The target is a STAS domain-containing protein from Streptomycetaceae: MTPDPYPPPELTLTVQAADARTLRLAIHGYLDYDTSSEFTPAVDEVLDAHAERHGPVLRHLHLDWTDLTAFDSSGLSALLALRRHTHPAGITLHLHHQPTYFSRLVEVTGVMGHLTQHAHGTGSPEAALP

Starting antibody Fv, with the heavy chain (HC) and light chain (LC) each numbered sequentially: VH: QVQLVQSGAEVKKPGASVKVSCKASGYTFTDSEIHWVRQAPGQGLEWMGYIRAGDGITNYHQNFKDRVTMTRDTSISTAYMELSRLRSDDTAVYYCARGDTLFEPSSGFDPWGQGTTVTVSS VL: DIVMSQSPSSLSASVGDRVTITCKSSQSLLLKYIRKNYLAWYQQKPGKSPKLLIYWADKLESGVPDRFSGSGSGTDFTLTISSLQPEDFATYYCQQDRRRITFGQGTKLEIK

Structure prediction before any mutation:
Amino acid sequence: MTPDPYPPPELTLTVQAADARTLRLAIHGYLDYDTSSEFTPAVDEVLDAHAERHGPVLRHLHLDWTDLTAFDSSGLSALLALRRHTHPAGITLHLHHQPTYFSRLVEVTGVMGHLTQHAHGTGSPEAALP
Amino acid sequence: QVQLVQSGAEVKKPGASVKVSCKASGYTFTDSEIHWVRQAPGQGLEWMGYIRAGDGITNYHQNFKDRVTMTRDTSISTAYMELSRLRSDDTAVYYCARGDTLFEPSSGFDPWGQGTTVTVSS
Amino acid sequence: DIVMSQSPSSLSASVGDRVTITCKSSQSLLLKYIRKNYLAWYQQKPGKSPKLLIYWADKLESGVPDRFSGSGSGTDFTLTISSLQPEDFATYYCQQDRRRITFGQGTKLEIK
């Protein structure tokens, strides 16, 4: 029994770095109408694994968009949904290497400040490690 | 070479405590987890918990959380596991092992310490 | 906890034989969006500490002979030794690291 190796998911993640307070994810592929429903589950899969190993102490989630190939308003809605989920948990979002089409959509809608707003933690004074 | 060296064998009475040390060398101690796994005679491997060497965060298996304390001293690259209120069924070999590095999560335990035999008998 | 069940519990084989050992988990070990299974295989000889063979279900650890291979995904995993050598007689354990770590009960591989 083997999984089918040839239909890659249109949205995949790579963990670039992790410690107890900080997690850096690369987003690969599409975040658009066809895949937007998968984004929060995909990030949650990684966040759940991180919390299981370290406890619920994550403070910084870095999203690297270098390998993003498509992004539209459905993708932006999914990212806003993620923020609605992470911000109350004390997790600040950080966005890196956004392609031009991503940056333009976020500028037109005016939501970058909202997305990346510092989330007040539930407690620890200890600084996040890179 | 990456290496974990544990303290020597211990013989204890029921009700006592034991503290096992695990000294790391050949890598950056603070970049990884140190896991503790025990093996009773003739039995399999039982995970007890870990400490993240860089920040001291611990995660204990439920079966041990009331009796185990894991600590580390980053100045000498050494992790410790202390098990209190010992019982005869705590007789086992206790291993430390290096877990996750910063860049390869859940990539298995490598290396393992040589093991510390703890015998609990009246 | 995720229960890890190995089979067989023991087996006898001759040098040169092809051997398979299976490991089943009570929950999926696949991180679907990372495309990795958090499953490792260890070898342990009597009186020695375990030695990592395979991680992420199918990645061979550095220095491990290529007669060892891992396969499977989700809940069903296999360790294969393509041609047994005298040094391969040992106990083998699978281990999950998807959640709180658990080990299989072990498979003892003996000389026939």
């Amino acid at each position: 029994m083997t999984p089918d190796p040839y239909p890659p998911p249109e949205l995949t993640l790579t963990v670039q770095a992790a410690d107890a307070r900080t997690l850096r994810l690369a987003i690969h592929g599409y975040l658009d109408y066809d895949t937007s429903s998968e984004f929060t589950p995909a990030v949650d899969e990684v966040l759940d694994a991180h919390a299981e190993r370290h406890g619920p102490v994550l403070r910084h989630l870095h999203l690297d968009w270098t390998d993003l190939t498509a992004f539209d308003s459905s993708g932006l809605s999914a990212l806003l949904a993620l923020r609605r989920h992470t911000h109350p948990a004390g997790i600040t979002l950080h966005l890196h290497h956004q392609p031009t089409y991503f940056s333009r959509l976020v500028e037109v809608t005016g939501v970058m400040g909202h997305l990346t707003q510092h989330a007040h933690g539930t407690g620890s004074p200890e600084a996040a490690l890179p | 070479q990456v290496q974990l060296v544990q303290s020597g064998a211990e013989v204890k009475k029921p009700g006592a405590s034991v503290k096992v040390s695990c000294k790391a060398s050949g890598y950056t101690f603070t970049d990884s987890e140190i896991h503790w796994v025990r093996q009773a005679p003739g039995q399999g491997l039982e995970w007890m918990g870990y400490i993240r060497a860089g920040d001291g965060i611990t995660n204990y298996h439920q079966n041990f959380k009331d009796r185990v304390t894991m600590t580390r001293d980053t100045s000498i690259s050494t992790a410790y596991m202390e098990l209190s209120r010992l019982r005869s069924d705590d007789t086992a070999v206790y291993y430390c092992a290096r877990g996750d590095t910063l860049f390869e999560p859940s990539s298995g335990f490598d290396p393992w310490g040589q093991g510390t035999t703890v015998t609990v008998s009246s | 906890d995720i229960v890890m069940s190995q089979s067989p519990s023991s087996l006898s084989a001759s040098v040169g034989d092809r051997v398979t050992i299976t490991c089943k988990s009570s929950q999926s070990l696949l991180l679907k969006y990372i495309r990795k299974n958090y499953l490792a295989w260890y070898q342990q000889k009597p009186g020695k500490s375990p030695k990592l063979l395979i991680y992420w279900a199918d990645k061979l650890e550095s220095g491990v002979p290529d007669r060892f291979s891992g396969s499977g995904s989700g809940t069903d995993f296999t360790l294969t030794i393509s041609s047994l050598q005298p040094e391969d007689f040992a106990t083998y354990y699978c281990q999950q690291d998807r959640r709180r770590i658990t080990f299989g009960q072990g498979t003892k591989l003996e000389i026939k």

All structures and binding effects described here, however plausible, are computed rather than measured.

Round 1 makes the edit HC I57Y, and computed binding goes up sharply. In CDR-H2, HC Ile57 only grazes target Ala20, whereas the tyrosine rests against target His54 and Gly55, where a helix gives way to a loop. Its broad ring probably covers surface that the shorter, branched isoleucine cannot reach. This variant becomes the reference, the design on which further edits are made.

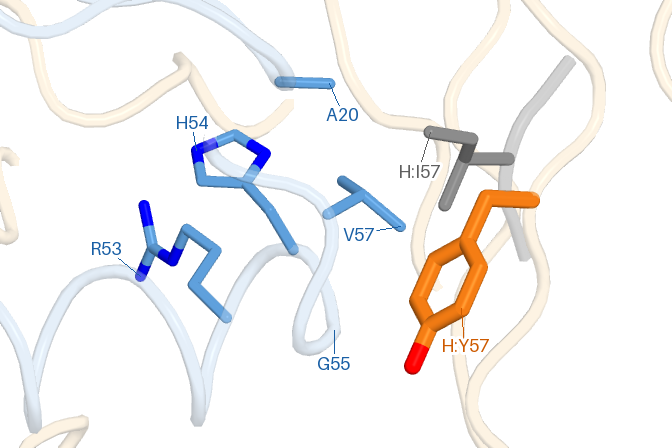
HC I57Y, with the old side chain in gray, the new one in orange, and target residues including Ala20, His54 and Gly55 in blue. The close-ups each come from a single predicted structure, whose polar contacts are dashed; the text counts only contacts that most of the models share.

Round 2 tries LC K32N+Y33W, which comes out far behind in the prediction. In the reference, both CDR-L1 residues hydrogen-bond through their backbones to target Glu45. LC Tyr33 also pairs backbone to backbone with target Leu13, hydrogen-bonds to Glu38 and lies against Pro41 and Ala42. The variant cannot be placed reliably on the target and is dropped. Tryptophan may be too bulky here, though either edit could be responsible.

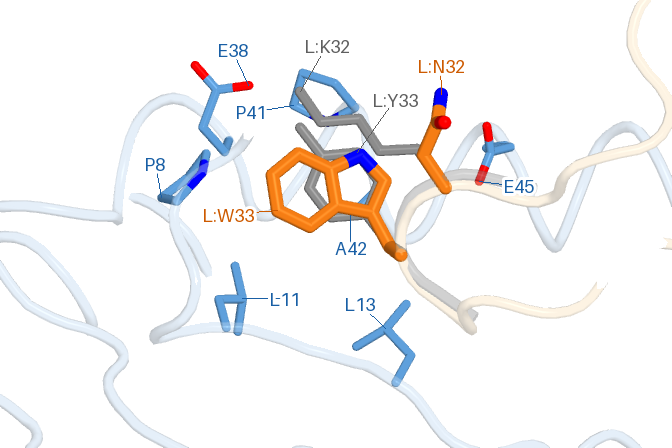
LC K32N+Y33W near target Leu13, Glu38, Pro41, Ala42 and Glu45.

In round 3, HC Y57D+F103Y is expected to reduce affinity. HC Asp57 gives up the ring's contacts with target His54 and Gly55 and merely brushes Ala20. In CDR-H3, HC Phe103 leans on target Ala17, while its replacement only skims Val15 and Gln16. Losing the ring at HC 57 is a likely cost, given round 1, but the two edits are not separated. The reference stands.

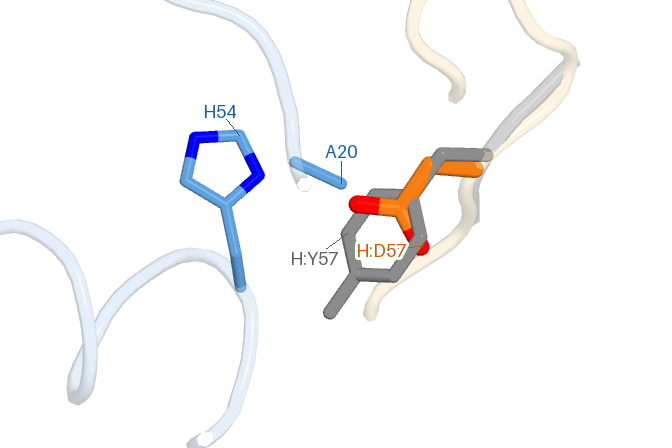
HC Y57D beside target Ala20 and His54, with the old binder overlaid on the new pose.

Round 4 introduces HC D100S+S106Y in CDR-H3 and comes out ahead in the prediction. HC Ser100 loses the aspartate's salt bridge to target Arg53, but HC Tyr106 settles against Arg53 and Ala18, where serine made little contact. The binder shifts: HC Arg52 gains a salt bridge to target Asp19 and comes close to the positive Arg21, while hydrogen bonds from HC Tyr50 and Arg52 to target Arg53 and His54, respectively, disappear. New packing may outweigh the lost bonds. Both edits enter the reference.

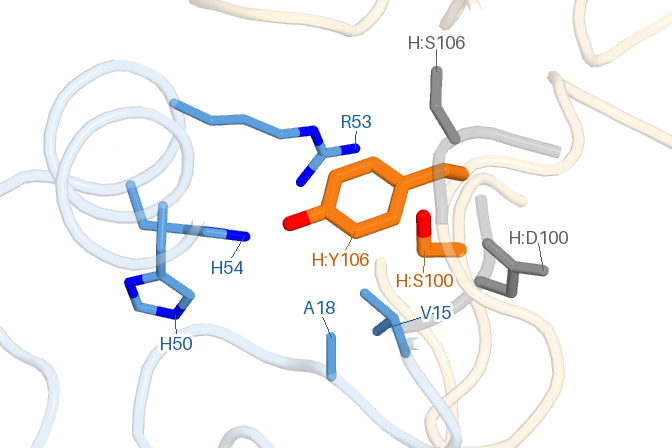
HC D100S+S106Y near target Ala18, Arg53 and His54, with the old binder overlaid on the new pose.

With HC R52D+Y106R and LC Y33F in round 5, computed binding goes up. HC Asp52 removes the like-charge pairing with target Arg21, but trades the salt bridge to Asp19 for another like-charge pairing. HC Arg106 holds no lasting contact. LC Phe33 loses the hydroxyl's bond to target Glu38 while keeping the backbone bonds to Leu13 and Glu45, and HC Pro105 gains contact with target Val15. These mixed changes do not readily explain the gain. All three edits are carried forward.

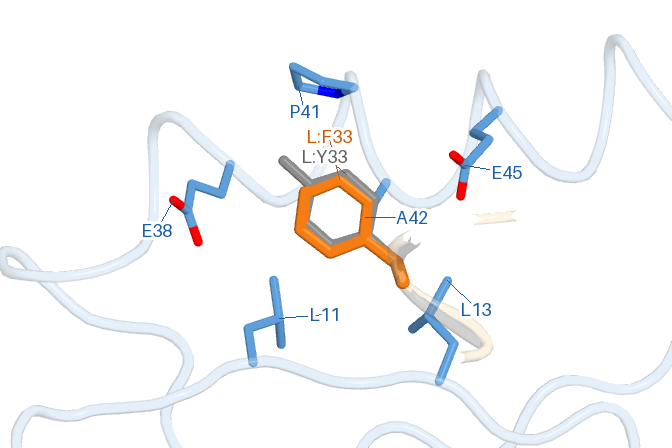
LC Y33F among target Leu13, Glu38, Ala42 and Glu45.

Round 6 combines HC D100 restoration, written S100D, with LC R35L+R98Y, and computed binding goes down steeply. In the reference, LC Arg35 forms a salt bridge with target Glu10 and LC Arg98 forms one with target Glu52, while HC Ser100 hardly meets the target. No trustworthy complex emerges for the variant. Removing two positive partners of an acidic surface is a plausible cause, although the returning aspartate may contribute. None of the edits is kept.

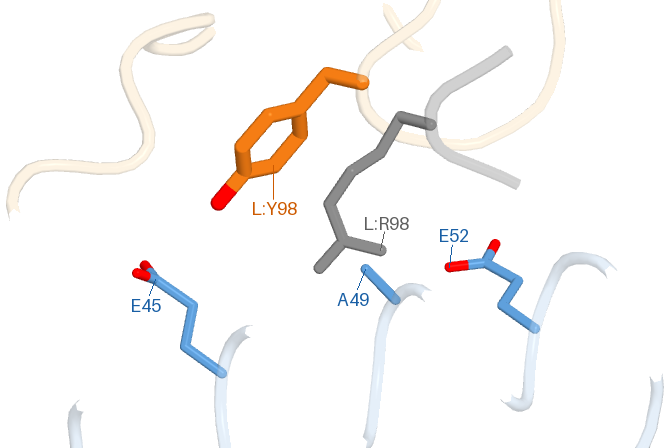
LC R98Y near target Glu45, Ala49 and Glu52.

Round 7, HC Y57H+P105I, comes out behind in the prediction. HC His57 preserves what the tyrosine now does, touching target Ala20 and Val57 and hydrogen-bonding to the His54 backbone. HC Pro105 lies along the target strand from Val15 to Ala18, whereas isoleucine misses Gln16 and Ala17. HC Asn59 also loses its bond to the target His54 backbone. The contacts point more toward the proline's replacement, without proving it, and the reference is unchanged.

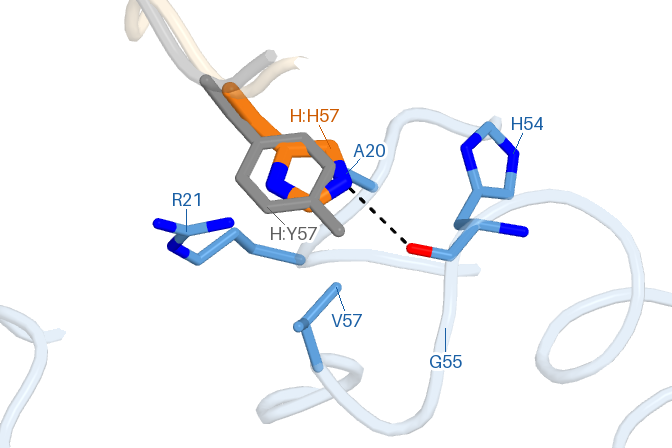
HC Y57H beside target Ala20, His54 and Val57.

Round 8 tests HC P105V alone, an edit expected to reduce affinity. Valine retains contact with target Val15, Ala17 and Ala18 but loses Gln16. Since valine and isoleucine are both hydrophobic, greasiness alone seems insufficient. Proline's ring probably both fits the strand and holds CDR-H3 in a suitable shape. The proline stays.

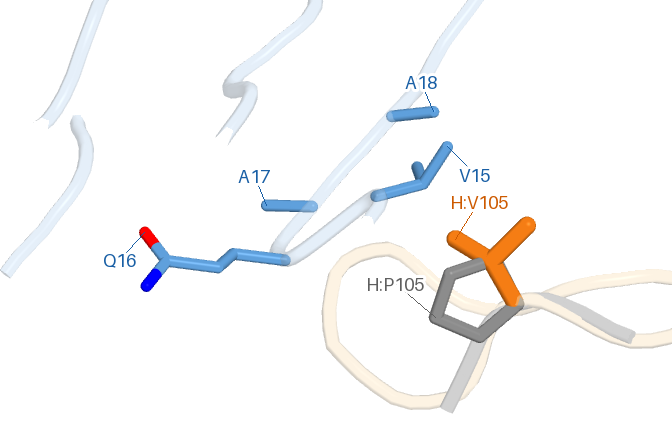
HC P105V along target Val15, Gln16, Ala17 and Ala18.

In round 9, LC D97W sends computed binding down. This CDR-L3 position keeps its backbone hydrogen bond to target Arg53, and the indole adds contact with Arg53 and His54, while HC Leu102 stops packing against target Ala18. The large ring may disturb the neighboring loop, and it also removes a negative charge near an arginine. The edit is set aside.

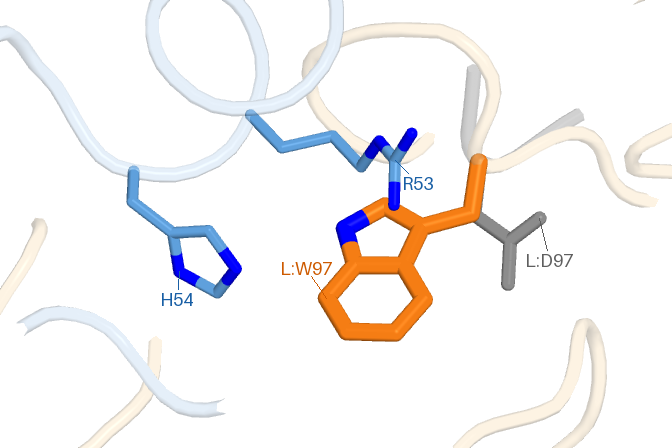
LC D97W next to target Arg53 and His54.

Round 10 applies HC Y57R+F103Y, and the pair comes out behind in the prediction. HC Arg57 still touches target Val57 but loses Ala20 and the bond to the His54 backbone. HC Tyr103 meets target Ala17 much as phenylalanine does. Nearby, HC Tyr50 gains a hydrogen bond to the target backbone and HC Asn59 loses one. A flexible arginine may be a poor substitute for a ring, but F103Y is present here as in round 3 and could share the cost. Neither edit is retained.

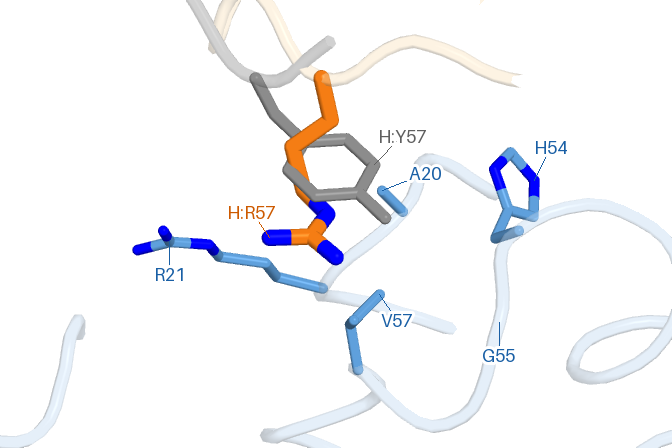
HC Y57R near target Ala20, Arg21, His54 and Val57.

Round 11 brings together HC E33Q+P105V and LC I34L, which are expected to reduce affinity greatly. In the reference, HC Glu33 in CDR-H1 forms a salt bridge with target Arg53, and LC Ile34 nestles between the target's Leu13 to Val15 strand and helical Val46. The variant's placement is too uncertain to read contacts from. P105V is already unfavorable alone, and the lost charge and altered branching may add to that. The reference holds.

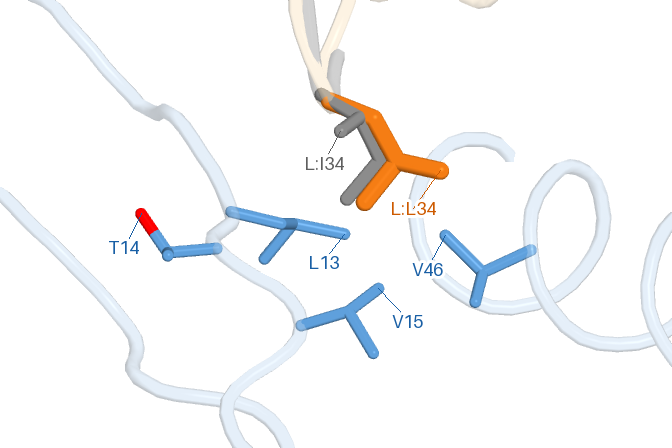
LC I34L among target Leu13, Thr14, Val15 and Val46.

After HC L102Y+R98N is split by chain as HC L102Y and LC R98N in round 12, computed binding stays about level. HC Tyr102 keeps the backbone pairing with target Ala18 and extends its reach to Ala17 and Thr22. LC Asn98 gives up the salt bridge to target Glu52, and HC Phe103 loses contact with target Ala17. Gains and losses may cancel, or both edits may matter little. Neither is adopted.

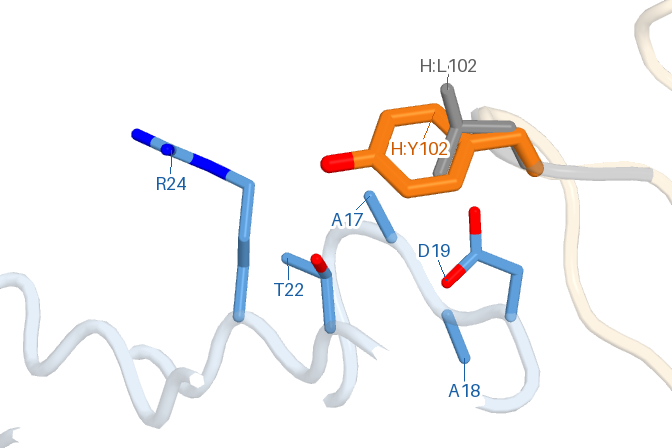
HC L102Y near target Ala17, Ala18, Asp19 and Thr22.

Round 13 pairs HC D55N with LC D97E, and computed binding goes down. HC Asp55 forms a salt bridge with target Arg21, which the neutral asparagine only brushes. LC Glu97 gains a salt bridge to target Arg53 in place of a backbone hydrogen bond, and several surrounding contacts rearrange. The new charge pair apparently does not repay those losses, though the cost cannot be assigned to one edit. Both aspartates remain in the reference.

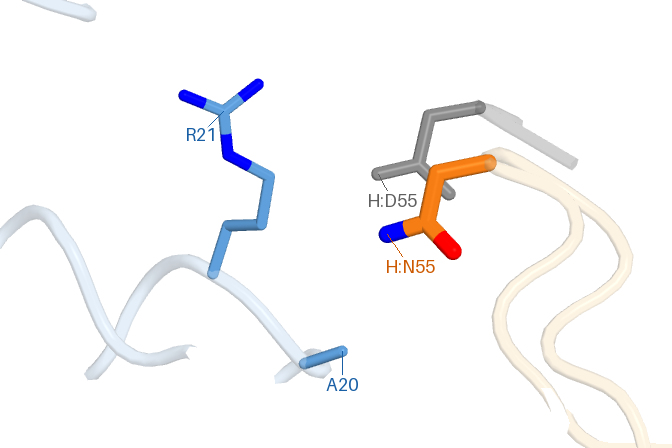
HC D55N beside target Ala20 and Arg21.

In round 14, HC E33R+N59Y with LC R35Y comes out far behind in the prediction. The edits replace the salt-bridge partners of target Arg53 and Glu10, along with HC Asn59, which hydrogen-bonds to the backbone of target Arg53 and His54. The model finds no dependable binding arrangement. Repulsion between HC Arg33 and target Arg53 is one reasonable suspect among several. The variant is discarded.

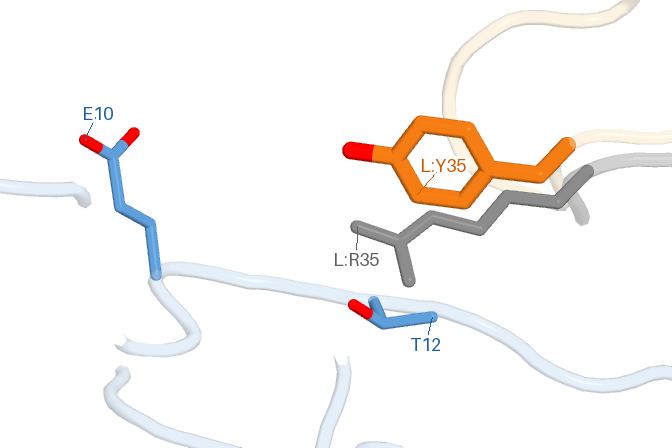
LC R35Y near target Glu10 and Thr12.

Round 15 makes HC Y57H and LC F33Y, leaving expected affinity essentially unchanged. HC His57 again reproduces the tyrosine's contacts, though HC Asn59 loses its bond to target His54. LC Tyr33 regains the hydrogen bond to target Glu38 and contact with Pro41. Unless opposing effects cancel, both positions appear to accept either ring, which suggests that P105I accounts for most of the loss in round 7. The reference is retained.

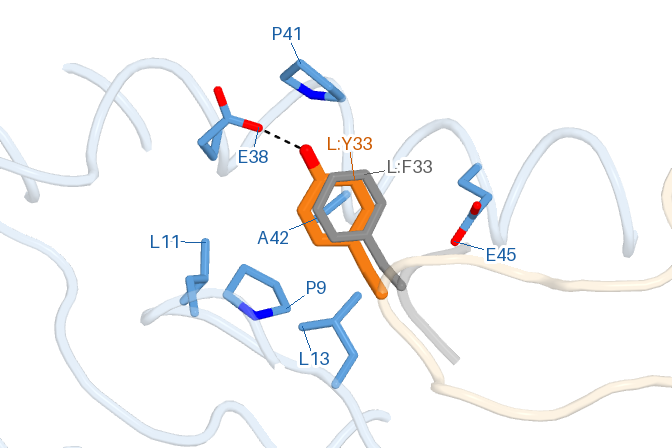
LC F33Y among target Leu13, Glu38, Pro41 and Glu45.

The best design overall is the reference from round 5, carrying HC R52D+I57Y+D100S+S106R and LC Y33F. It has a confidently modelled interface and comes out far ahead of the start in the prediction.

Final sequence: VH: QVQLVQSGAEVKKPGASVKVSCKASGYTFTDSEIHWVRQAPGQGLEWMGYIDAGDGYTNYHQNFKDRVTMTRDTSISTAYMELSRLRSDDTAVYYCARGSTLFEPRSGFDPWGQGTTVTVSS VL: DIVMSQSPSSLSASVGDRVTITCKSSQSLLLKFIRKNYLAWYQQKPGKSPKLLIYWADKLESGVPDRFSGSGSGTDFTLTISSLQPEDFATYYCQQDRRRITFGQGTKLEIK

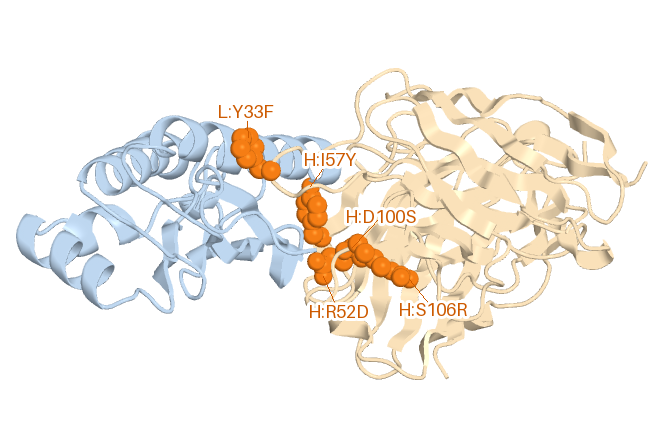
The whole final complex, with the target in pale blue, the binder in pale orange and the side chains that differ from the start as orange spheres.

The predictions favor a binder that follows the target's Leu13 to Ala18 strand while covering the adjacent helix. Single edits give the clearest preferences: tyrosine over isoleucine at HC 57 near the helix end, proline over valine at HC 105 against the strand, and aspartate over tryptophan at LC 97. Histidine also appears acceptable at HC 57. The modelled contacts further support phenylalanine or tyrosine at LC 33, a hydrophobic isoleucine at LC 34, and backbone pairing from LC 33 and HC 102 to target Leu13 and Ala18.

Around this core, the predictions favor complementary charges: HC Glu33 for target Arg53, HC Asp55 for target Arg21 and LC Arg35 for target Glu10, with HC Asn59 bonding to the backbone at the helix end. That evidence comes from combined edits and is less certain, and not every salt bridge is needed, since those from HC Asp100 and LC Arg98 can be given up alongside other changes. The predictions argue against replacing the ring at HC 57 with a charged side chain, exchanging HC Pro105 for a branched residue, placing tryptophan at LC 97 or possibly LC 33, and removing several charge pairs at once.